# Mutating an antibody Fv against a Pseudoalteromonas acetyltransferase

Target, a GNAT family N-acetyltransferase from Pseudoalteromonas: MNITVRRAKLDELEWVNKQYERIGFRPSQSNREVIAIALLDGKKVVLGRLQRIDSSNAELGGMYVNEHFRGRKLAESIVRFLLKHTKQYEHLYCLPFSHLADFYQRFGFHLTTNQQIPKAIIEKHQWCNKTYEHETYLFELHLPT

Starting antibody Fv: VH: QVQLVQSGAEVKKPGSSVKVSCKASGGDFDDYLLSWVRQAPGQGLEWMGSILPGGLYTNYAQKFQGRVTITADESTSTAYMELSSLRSEDTAVYYCARALVEDSAHWGQGTLVTVSS VL: DIQMTQSPSSVSASVGDRVTITCRASQGIYEFLNWYQQKPGKAPKLLIYAASKLQSGVPSRFSGSGSGTDFTLTISSLQPEDFATYYCQQQGYDPTFGQGTKVEIK

The two are predicted to dock like this:
């Protein structure tokens, strides 16, 4: 089995956004995001994205896993890939459902202690908890400076 | 089966530095957070810091910020913790632990560091 | 940092007794609470993670409960090998440990 993780190509954005539409996620924009695709034997099976919020803050999210390729390793590979693109930020956020918390904690994500949480993150967290059945946590990774 | 094997006991003078190693075997060294925890004689456990190997992430407890440096060498599957400006109260057993947060928690055997004049 | 307060600091108990240890966090940590057992000269051993989930290989006489700020470890029938020091540890934030509870022979 050959696993490849790479940044999505510009001509792949329409396909990416079809997947996000199917699962109720907002569309991605290539100029504000790093979109990662994991391929298993050439087939696109996992998506994830790093969304810029401002000069110091980004969100890791948009995790989509094709149910036919249930791979913790593939999802972990997406997270590791996206983390390589965070050097300009001080804070990285993610908003996992409660049952996925331990997956993100393995990478060092924890409940936020940032006193200046971006308004966009606060609003998204509130929206997620109103919209979805599962409780959503507000996690942070404090990135090295 | 993941195993964490630490370097041997050390005796150090005040003001010096110590570097403790933690070698992982059984694969997956780069995949998960590795933490350092110490325990002074007769005392409780104290988290010092963590690293995600591959140069992705390092986090230090505020108490040790500026004195502790945690590094990892993927080619040898070995993590290091260096503590500088040692004092007598740094006498402790130092543990490395993988993934403190889940059912695959693995701890090294511990390294006694004694700081005495 | 999140302060973790364990009670009691020590327990004198007999084989077969039910032992209850509590842990209180200084602020909400959801279910992100672990329990460890430590014997002299040995590394801590994980018993319970995520407040209530039993680690593989740990006897079913150990159980954990709670969420938010108040957590409990229970040993339903104390065995000779259970005389040890027990620590809670939160991982919702940067890890902090309780001060420990020593369970010793009455």
């Amino acid at each position: 089995m050959n696993i490849t993780v790479r940044r999505a190509k510009l001509d792949e954005l329409e396909w990416v956004n079809k997947q996000y539409e199917r699962i109720g996620f907002r569309p991605s924009q290539s100029n504000r995001e790093v979109i990662a695709i994991a391929l298993l034997d050439g087939k696109k099976v996992v998506l994830g994205r790093l969304q810029r919020i401002d000069s110091s803050n980004a969100e890791l999210g948009g995790m989509y896993v094709n149910e036919h390729f249930r791979g913790r390793k593939l999802a972990e590979s997406i997270v590791r890939f996206l983390l390589k693109h965070t050097k300009q930020y001080e804070h990285l956020y993610c908003l996992p459902f409660s049952h996925l918390a331990d997956f993100y904690q393995r990478f060092g994500f924890h409940l936020t202690t940032n006193q200046q949480i971006p308004k966009a993150i606060i609003e998204k967290h509130q929206w997620c908890n109103k919209t979805y059945e599962h409780e959503t946590y507000l996690f942070e990774l404090h990135l090295p400076t | 089966q993941v195993q964490l094997v630490q370097s041997g006991a050390e005796v150090k003078k005040p003001g010096s530095s110590v570097k403790v190693s933690c070698k992982a075997s059984g694969g997956d060294f780069d995949d998960y957070l590795l933490s350092w925890v110490r325990q002074a004689p007769g005392q409780g456990l104290e988290w010092m810091g963590s690293i995600l190997p591959g140069g992705l992430y390092t986090n230090y407890a505020q108490k040790f910020q500026g004195r502790v440096t945690i590094t990892a060498d993927e080619s040898t599957s070995t993590a290091y913790m260096e503590l500088s400006s040692l004092r007598s109260e740094d006498t402790a057993v130092y543990y490395c632990a993988r993934a403190l947060v889940e059912d695959s928690a693995h701890w090294g055997q511990g390294t006694l560091v004694t700081v005495s004049s | 940092d999140i302060q973790m307060t364990q009670s009691p600091s020590s327990v004198s108990a007999s084989v077969g007794d039910r032992v209850t240890i509590t842990c209180r966090a200084s602020q909400g940590i959801y279910e992100f609470l672990n329990w460890y057992q430590q014997k002299p000269g040995k590394a801590p051993k994980l018993l319970i993670y995520a407040a209530s989930k039993l680690q593989s290989g740990v006897p079913s006489r150990f159980s954990g409960s709670g969420s938010g700020t108040d957590f409990t470890l229970t040993i339903s029938s104390l065995q000779p090998e259970d005389f040890a020091t027990y620590y809670c540890q939160q991982q919702g934030y940067d890890p902090t440990f309780g001060q420990g509870t020593k369970v010793e022979i009455k």

The site spanned the target's helical residues from R72 to K84 and S98 to F107, with nearby loops and strands including L111, Y137 and F139 to P144. Numbering runs sequentially along each chain. All structures and outcomes here were computed, and none was tested experimentally. Each design was built on and compared with the best so far, called the working design.

## Design 1

Heavy-chain L33F + light-chain F32S gave a far lower predicted affinity. L33 had formed a backbone hydrogen bond with target R106, and F32 had packed against target A101, Q105, L111, Y137 and F139. The mutant could not be placed reliably, so its contacts offered no explanation.

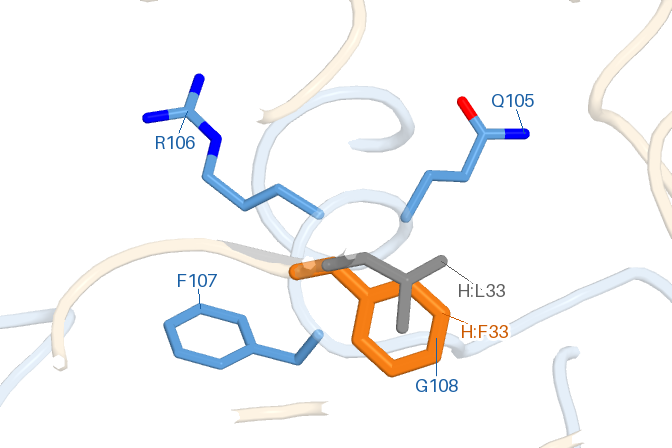
Heavy-chain L33F beside target Q105 to G108, with the old side chain gray, the new one orange and the target blue. Throughout, dashed lines are the polar contacts of just the one model drawn; the discussion ignores those that don't recur across predictions.

## Design 2

Heavy-chain D30R + light-chain G92S was predicted to destabilize the complex greatly. R30 gained a backbone hydrogen bond to target R80 but brought positive charge near target K84, a possible repulsion. S92 kept its backbone bond to target L111 and packed against it, while light-chain F32 lost that contact. Heavy-chain D28 lost its salt bridge to target K73.

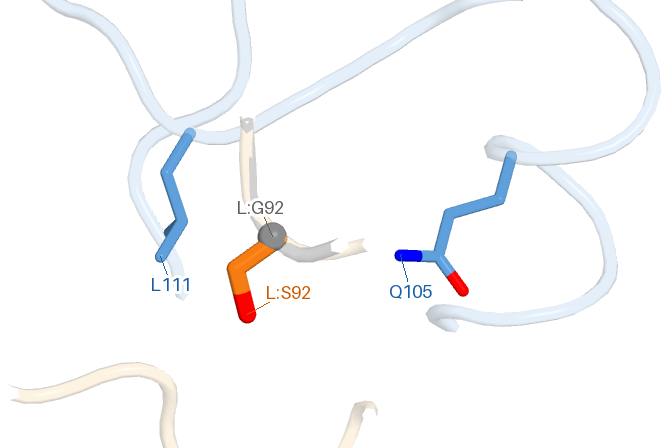
Light-chain G92S with target Q105 and L111.

## Design 3

Heavy-chain D31V + L56V left predicted affinity about the same, and the starting sequence remained the working design. D31 had formed salt bridges with target K73 and R80 but sat near the like-charged E76. V31 simply packed on E76, so lost attraction and relieved repulsion may have cancelled. V56 preserved the contact with target L83.

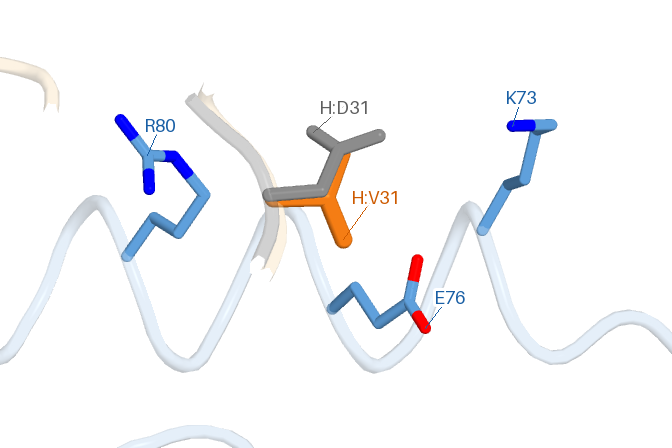
Heavy-chain D31V with target K73, E76 and R80.

## Design 4

Heavy-chain E102D + light-chain Q91R raised predicted affinity and became the working design. Heavy-chain E102 had sat near the target's own acidic D102, whereas the shorter aspartate formed a salt bridge with target R106. R91 kept the backbone hydrogen bond to target Q105, added a second bond to it and paired with target D102. Better charge matching probably helped, though the two contributions could not be separated.

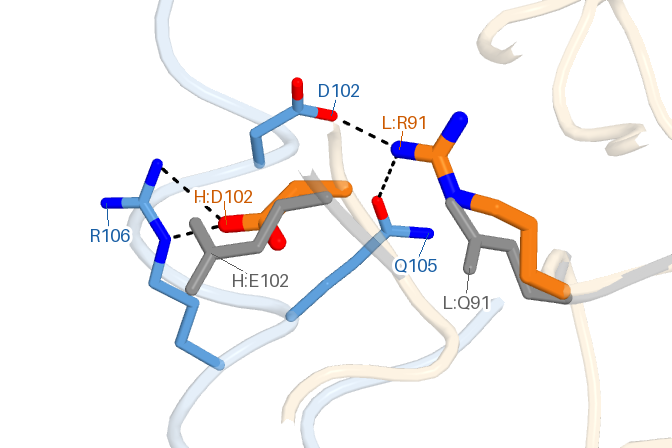
Heavy-chain E102D and light-chain Q91R with target D102, Q105 and R106.

## Design 5

Heavy-chain D30L + light-chain F32Y was predicted to destabilize the complex. L30 retained a backbone hydrogen bond to target R80, which needs no particular side chain. Y32 still packed on target Q105, Y137 and F139 but lost A101 and L111, suggesting that the added hydroxyl fitted this largely nonpolar patch poorly.

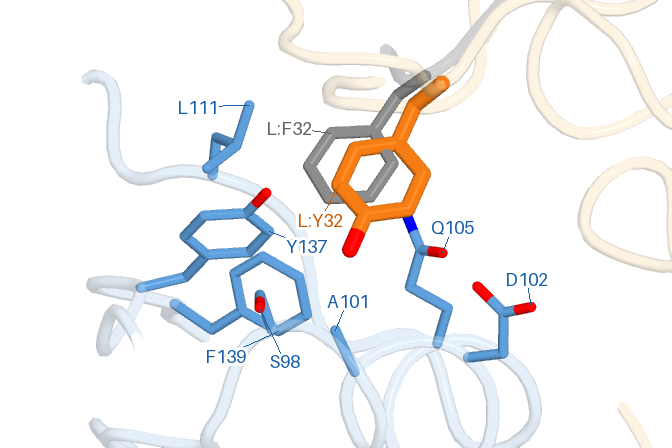
Light-chain F32Y among target residues including A101, Q105, L111, Y137 and F139.

## Design 6

With light-chain Y30W + E31R, predicted affinity was lower. Y30 had packed on target L111 and Y137, but the larger W30 exchanged L111 for E135. R31 only grazed target Y137, to which E31 had hydrogen bonded. Either loss could have mattered.

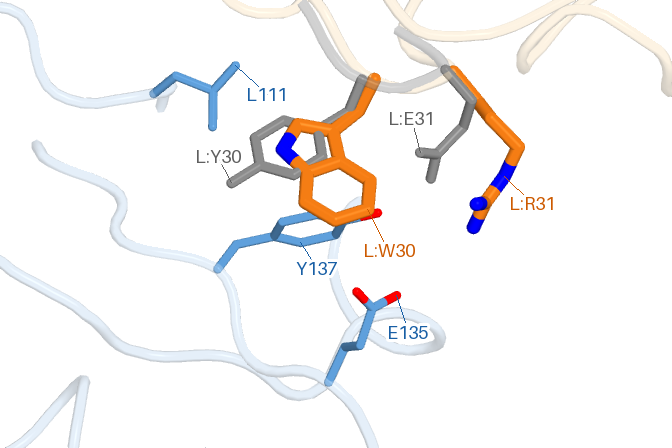
Light-chain Y30W and E31R with target L111, E135 and Y137.

## Design 7

Heavy-chain D31I + L33V + L100M was predicted to stabilize the complex, and all three mutations were carried forward. I31 gave up a salt bridge to target K73, but removed the like charge beside E76, packed on that residue and made a backbone hydrogen bond to R80. V33 kept its backbone bond to target R106 and packed on R106 and F107 instead of G108. Position 100 made no lasting target contact before or after. Improved nonpolar packing was a plausible cause, with no single mutation isolated.

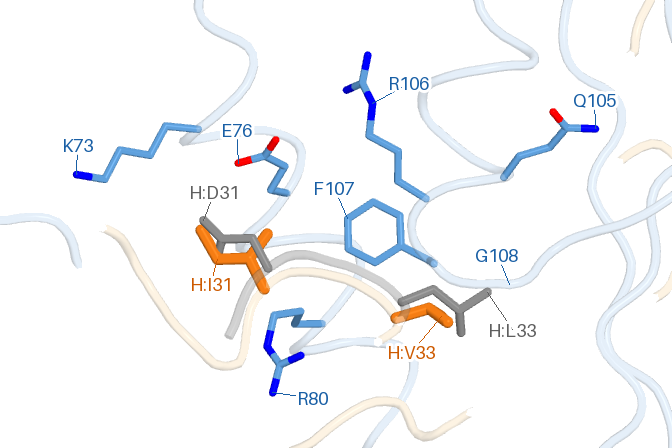
Heavy-chain D31I and L33V with target K73, E76, R80 and Q105 to G108.

## Design 8

Predicted affinity was higher for heavy-chain G55F + T58Y, which became the working design. G55 had made no steady contact, whereas F55 lay against target R80, L83 and K84. Leucine and the long hydrocarbon stems of arginine and lysine can offer a ring a good packing surface. Y58 turned a marginal contact with target P144 into packing and added a backbone hydrogen bond to H142. Heavy-chain D28 also gained a salt bridge to target R80.

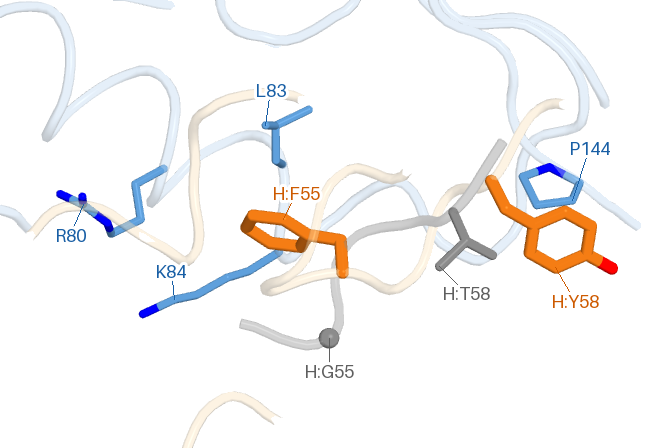
Heavy-chain G55F and T58Y with target R80, L83, K84 and P144.

## Design 9

Heavy-chain D102E + light-chain F32S + light-chain Y93W lowered predicted affinity sharply. E102 lost the salt bridge to target R106. S32 replaced the ring's broad packing with a hydrogen bond to target Q105, and W93 moved from target L111 and T113 to G108 and H110. Several established contacts thus vanished together.

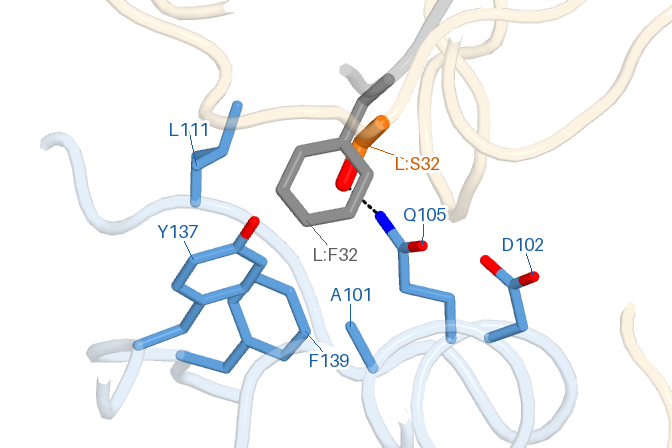
Light-chain F32S with target A101, D102, Q105, L111, Y137 and F139.

## Design 10

Heavy-chain D28Q + light-chain Y30L + light-chain F32K was predicted to destabilize the complex. Neutral Q28 lost the salt bridges to target K73 and R80, while L30 preserved packing on target L111 and Y137. K32 paired with target D102 but abandoned the aromatic packing, and light-chain E31 lost its bond to target Y137. The new salt bridge apparently could not offset these losses.

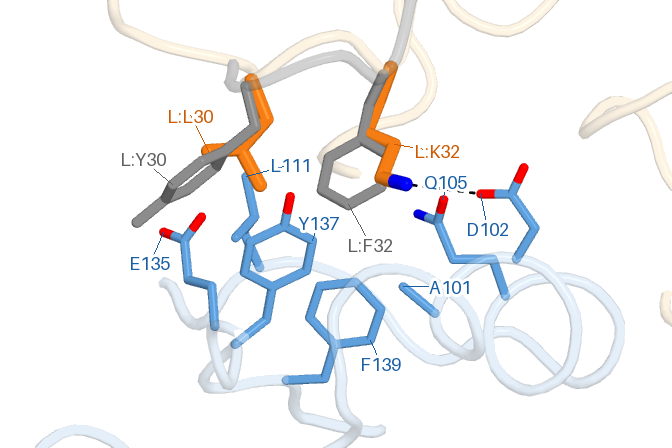
Light-chain F32K and Y30L with target residues including D102, L111, Y137 and F139.

## Design 11

For heavy-chain I31Q + S104N, predicted affinity fell. In the working design, I31 packed on target V79, R80 and F107, whereas polar Q31 made only glancing contacts. N104 packed on target R106, which serine had only brushed, but heavy-chain D28 lost its salt bridge to target R80. Weaker hydrophobic packing may have contributed.

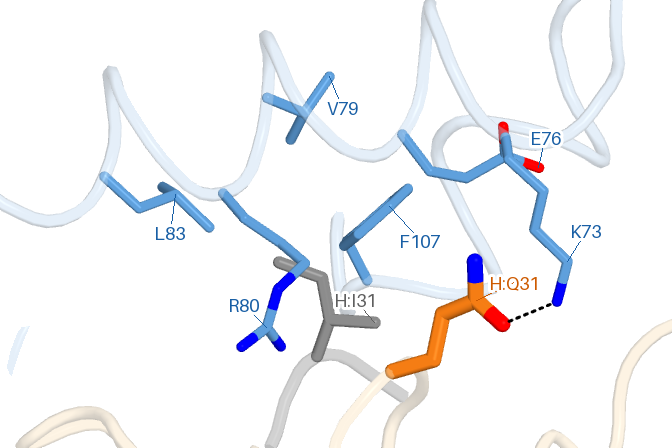
Heavy-chain I31Q with target K73, E76, V79, R80, L83 and F107.

## Design 12

Heavy-chain I31H + S104E also gave a lower predicted affinity. H31 hydrogen bonded to target E76 and still packed on R80, but lost V79 and F107. E104 gained a salt bridge to target R72 and packed on R106. These gains were seemingly outweighed by the lost packing and the loss of both heavy-chain D28 salt bridges.

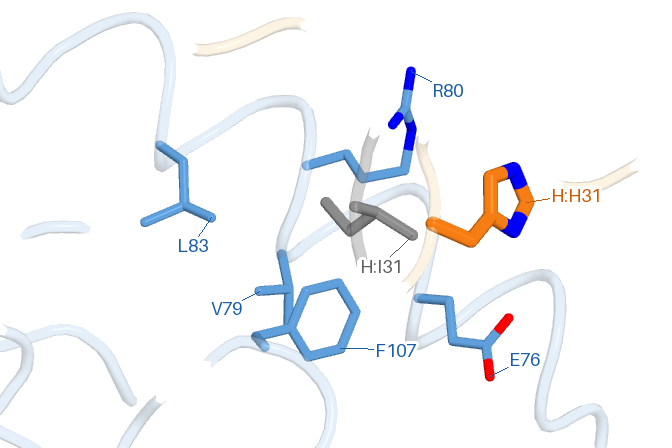
Heavy-chain I31H with target E76, V79, R80, L83 and F107.

## Design 13

Heavy-chain F55L + heavy-chain Y57M + light-chain G92N was predicted to destabilize the complex severely. The mutations removed the F55 ring from the target helix and the Y57 side chain, which had bonded to target T86 and packed on L143 and P144. They also added bulk at G92, beside target L111. No dependable pose emerged, leaving the cause unresolved.

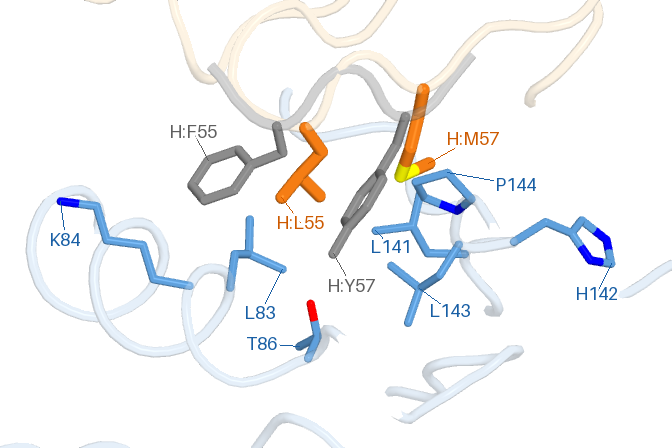
Heavy-chain Y57M and F55L with target L83, K84, T86 and L141 to P144.

## Design 14

Light-chain E31D + F32T reduced predicted affinity. D31 preserved the hydrogen bond to target Y137, but the small T32 only skimmed target Q105, L111 and Y137. Loss of the phenyl ring was the likelier cause, consistent with the other replacements of F32.

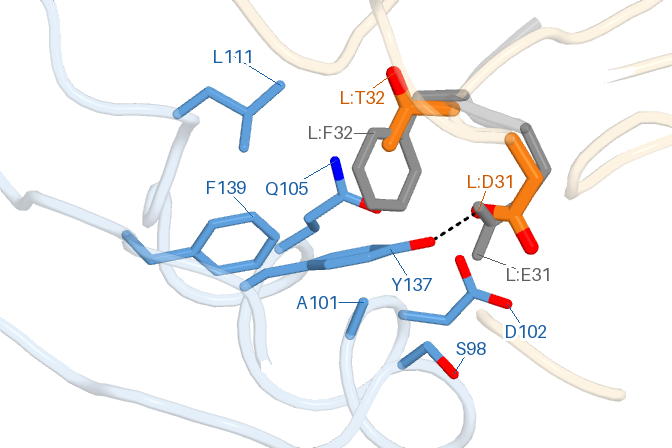
Light-chain F32T and E31D with target residues including Q105, L111, Y137 and F139.

## Design 15

Predicted affinity was far lower with heavy-chain I31Y + light-chain Y93R. Y31 kept packing on target R80 but lost V79 and F107, perhaps because its ring fitted less well than isoleucine. R93 left target L111 and T113 for H110 and H142, hydrogen bonding to the latter. Heavy-chain D28 again lost both salt bridges.

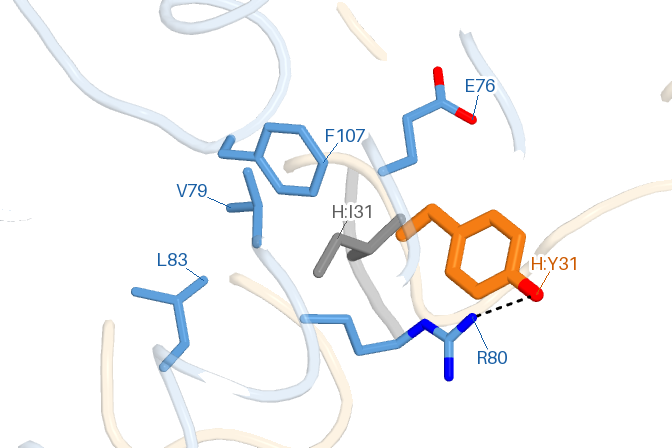
Heavy-chain I31Y with target E76, V79, R80, L83 and F107.

## Design 16

Heavy-chain L52I + heavy-chain F55W + light-chain Y93R was predicted to destabilize the complex substantially. The pose shifted, and I52 only grazed target F107, on which leucine had packed. W55 lost target R80, L83 and K84, while R93 lost target L111 and T113. The movement made it hard to blame any one mutation.

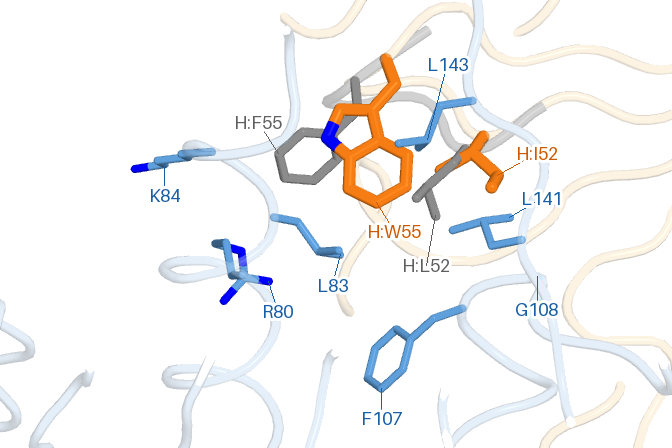
Heavy-chain F55W and L52I with target residues including R80, L83, K84 and F107.

## The final design

Design 8 was the best overall, with a confidently modelled interface and far higher predicted affinity than the start. It carried heavy-chain D31I + L33V + G55F + T58Y + L100M + E102D and light-chain Q91R.

Final sequence: VH: QVQLVQSGAEVKKPGSSVKVSCKASGGDFDIYVLSWVRQAPGQGLEWMGSILPGFLYYNYAQKFQGRVTITADESTSTAYMELSSLRSEDTAVYYCARAMVDDSAHWGQGTLVTVSS VL: DIQMTQSPSSVSASVGDRVTITCRASQGIYEFLNWYQQKPGKAPKLLIYAASKLQSGVPSRFSGSGSGTDFTLTISSLQPEDFATYYCQQRGYDPTFGQGTKVEIK

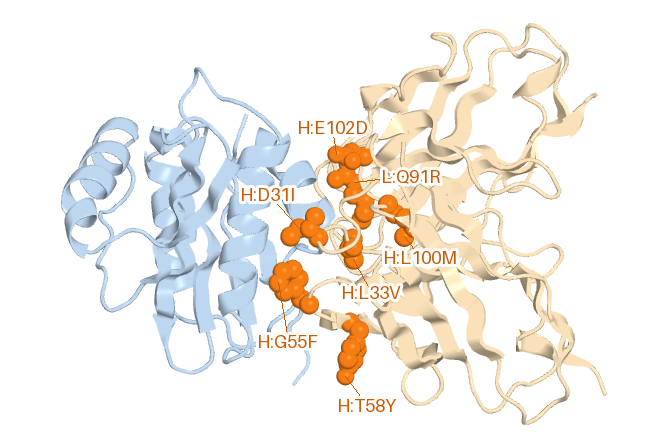
The final complex, with the target pale blue, the binder pale orange and side chains differing from the start shown as orange spheres.

## What the predictions favor

Because mutations came in groups, preferences at single positions are inferences. On the heavy chain, the predictions favor isoleucine at 31 against target V79, R80 and F107, leucine at 52 against F107, phenylalanine at 55 on the helix, and tyrosines at 57 and 58 around P144. On the light chain, they favor F32 on the patch formed by target A101, Q105, L111, Y137 and F139, with Y30 and Y93 also covering L111.

Matched charges complete the modelled interface: heavy-chain aspartates at 28 and 30 by target K73 and R80, another at 102 by target R106, and light-chain arginine at 91 by target D102. Compact heavy-chain V33 and light-chain G92 make backbone bonds to target R106 and L111, respectively.

The changes to avoid are replacing light-chain F32 or Y93, adding a side chain at light-chain G92, and putting glutamine, histidine or tyrosine in place of heavy-chain I31. Designs that gave up established packing for a new polar contact repeatedly had lower predicted affinity.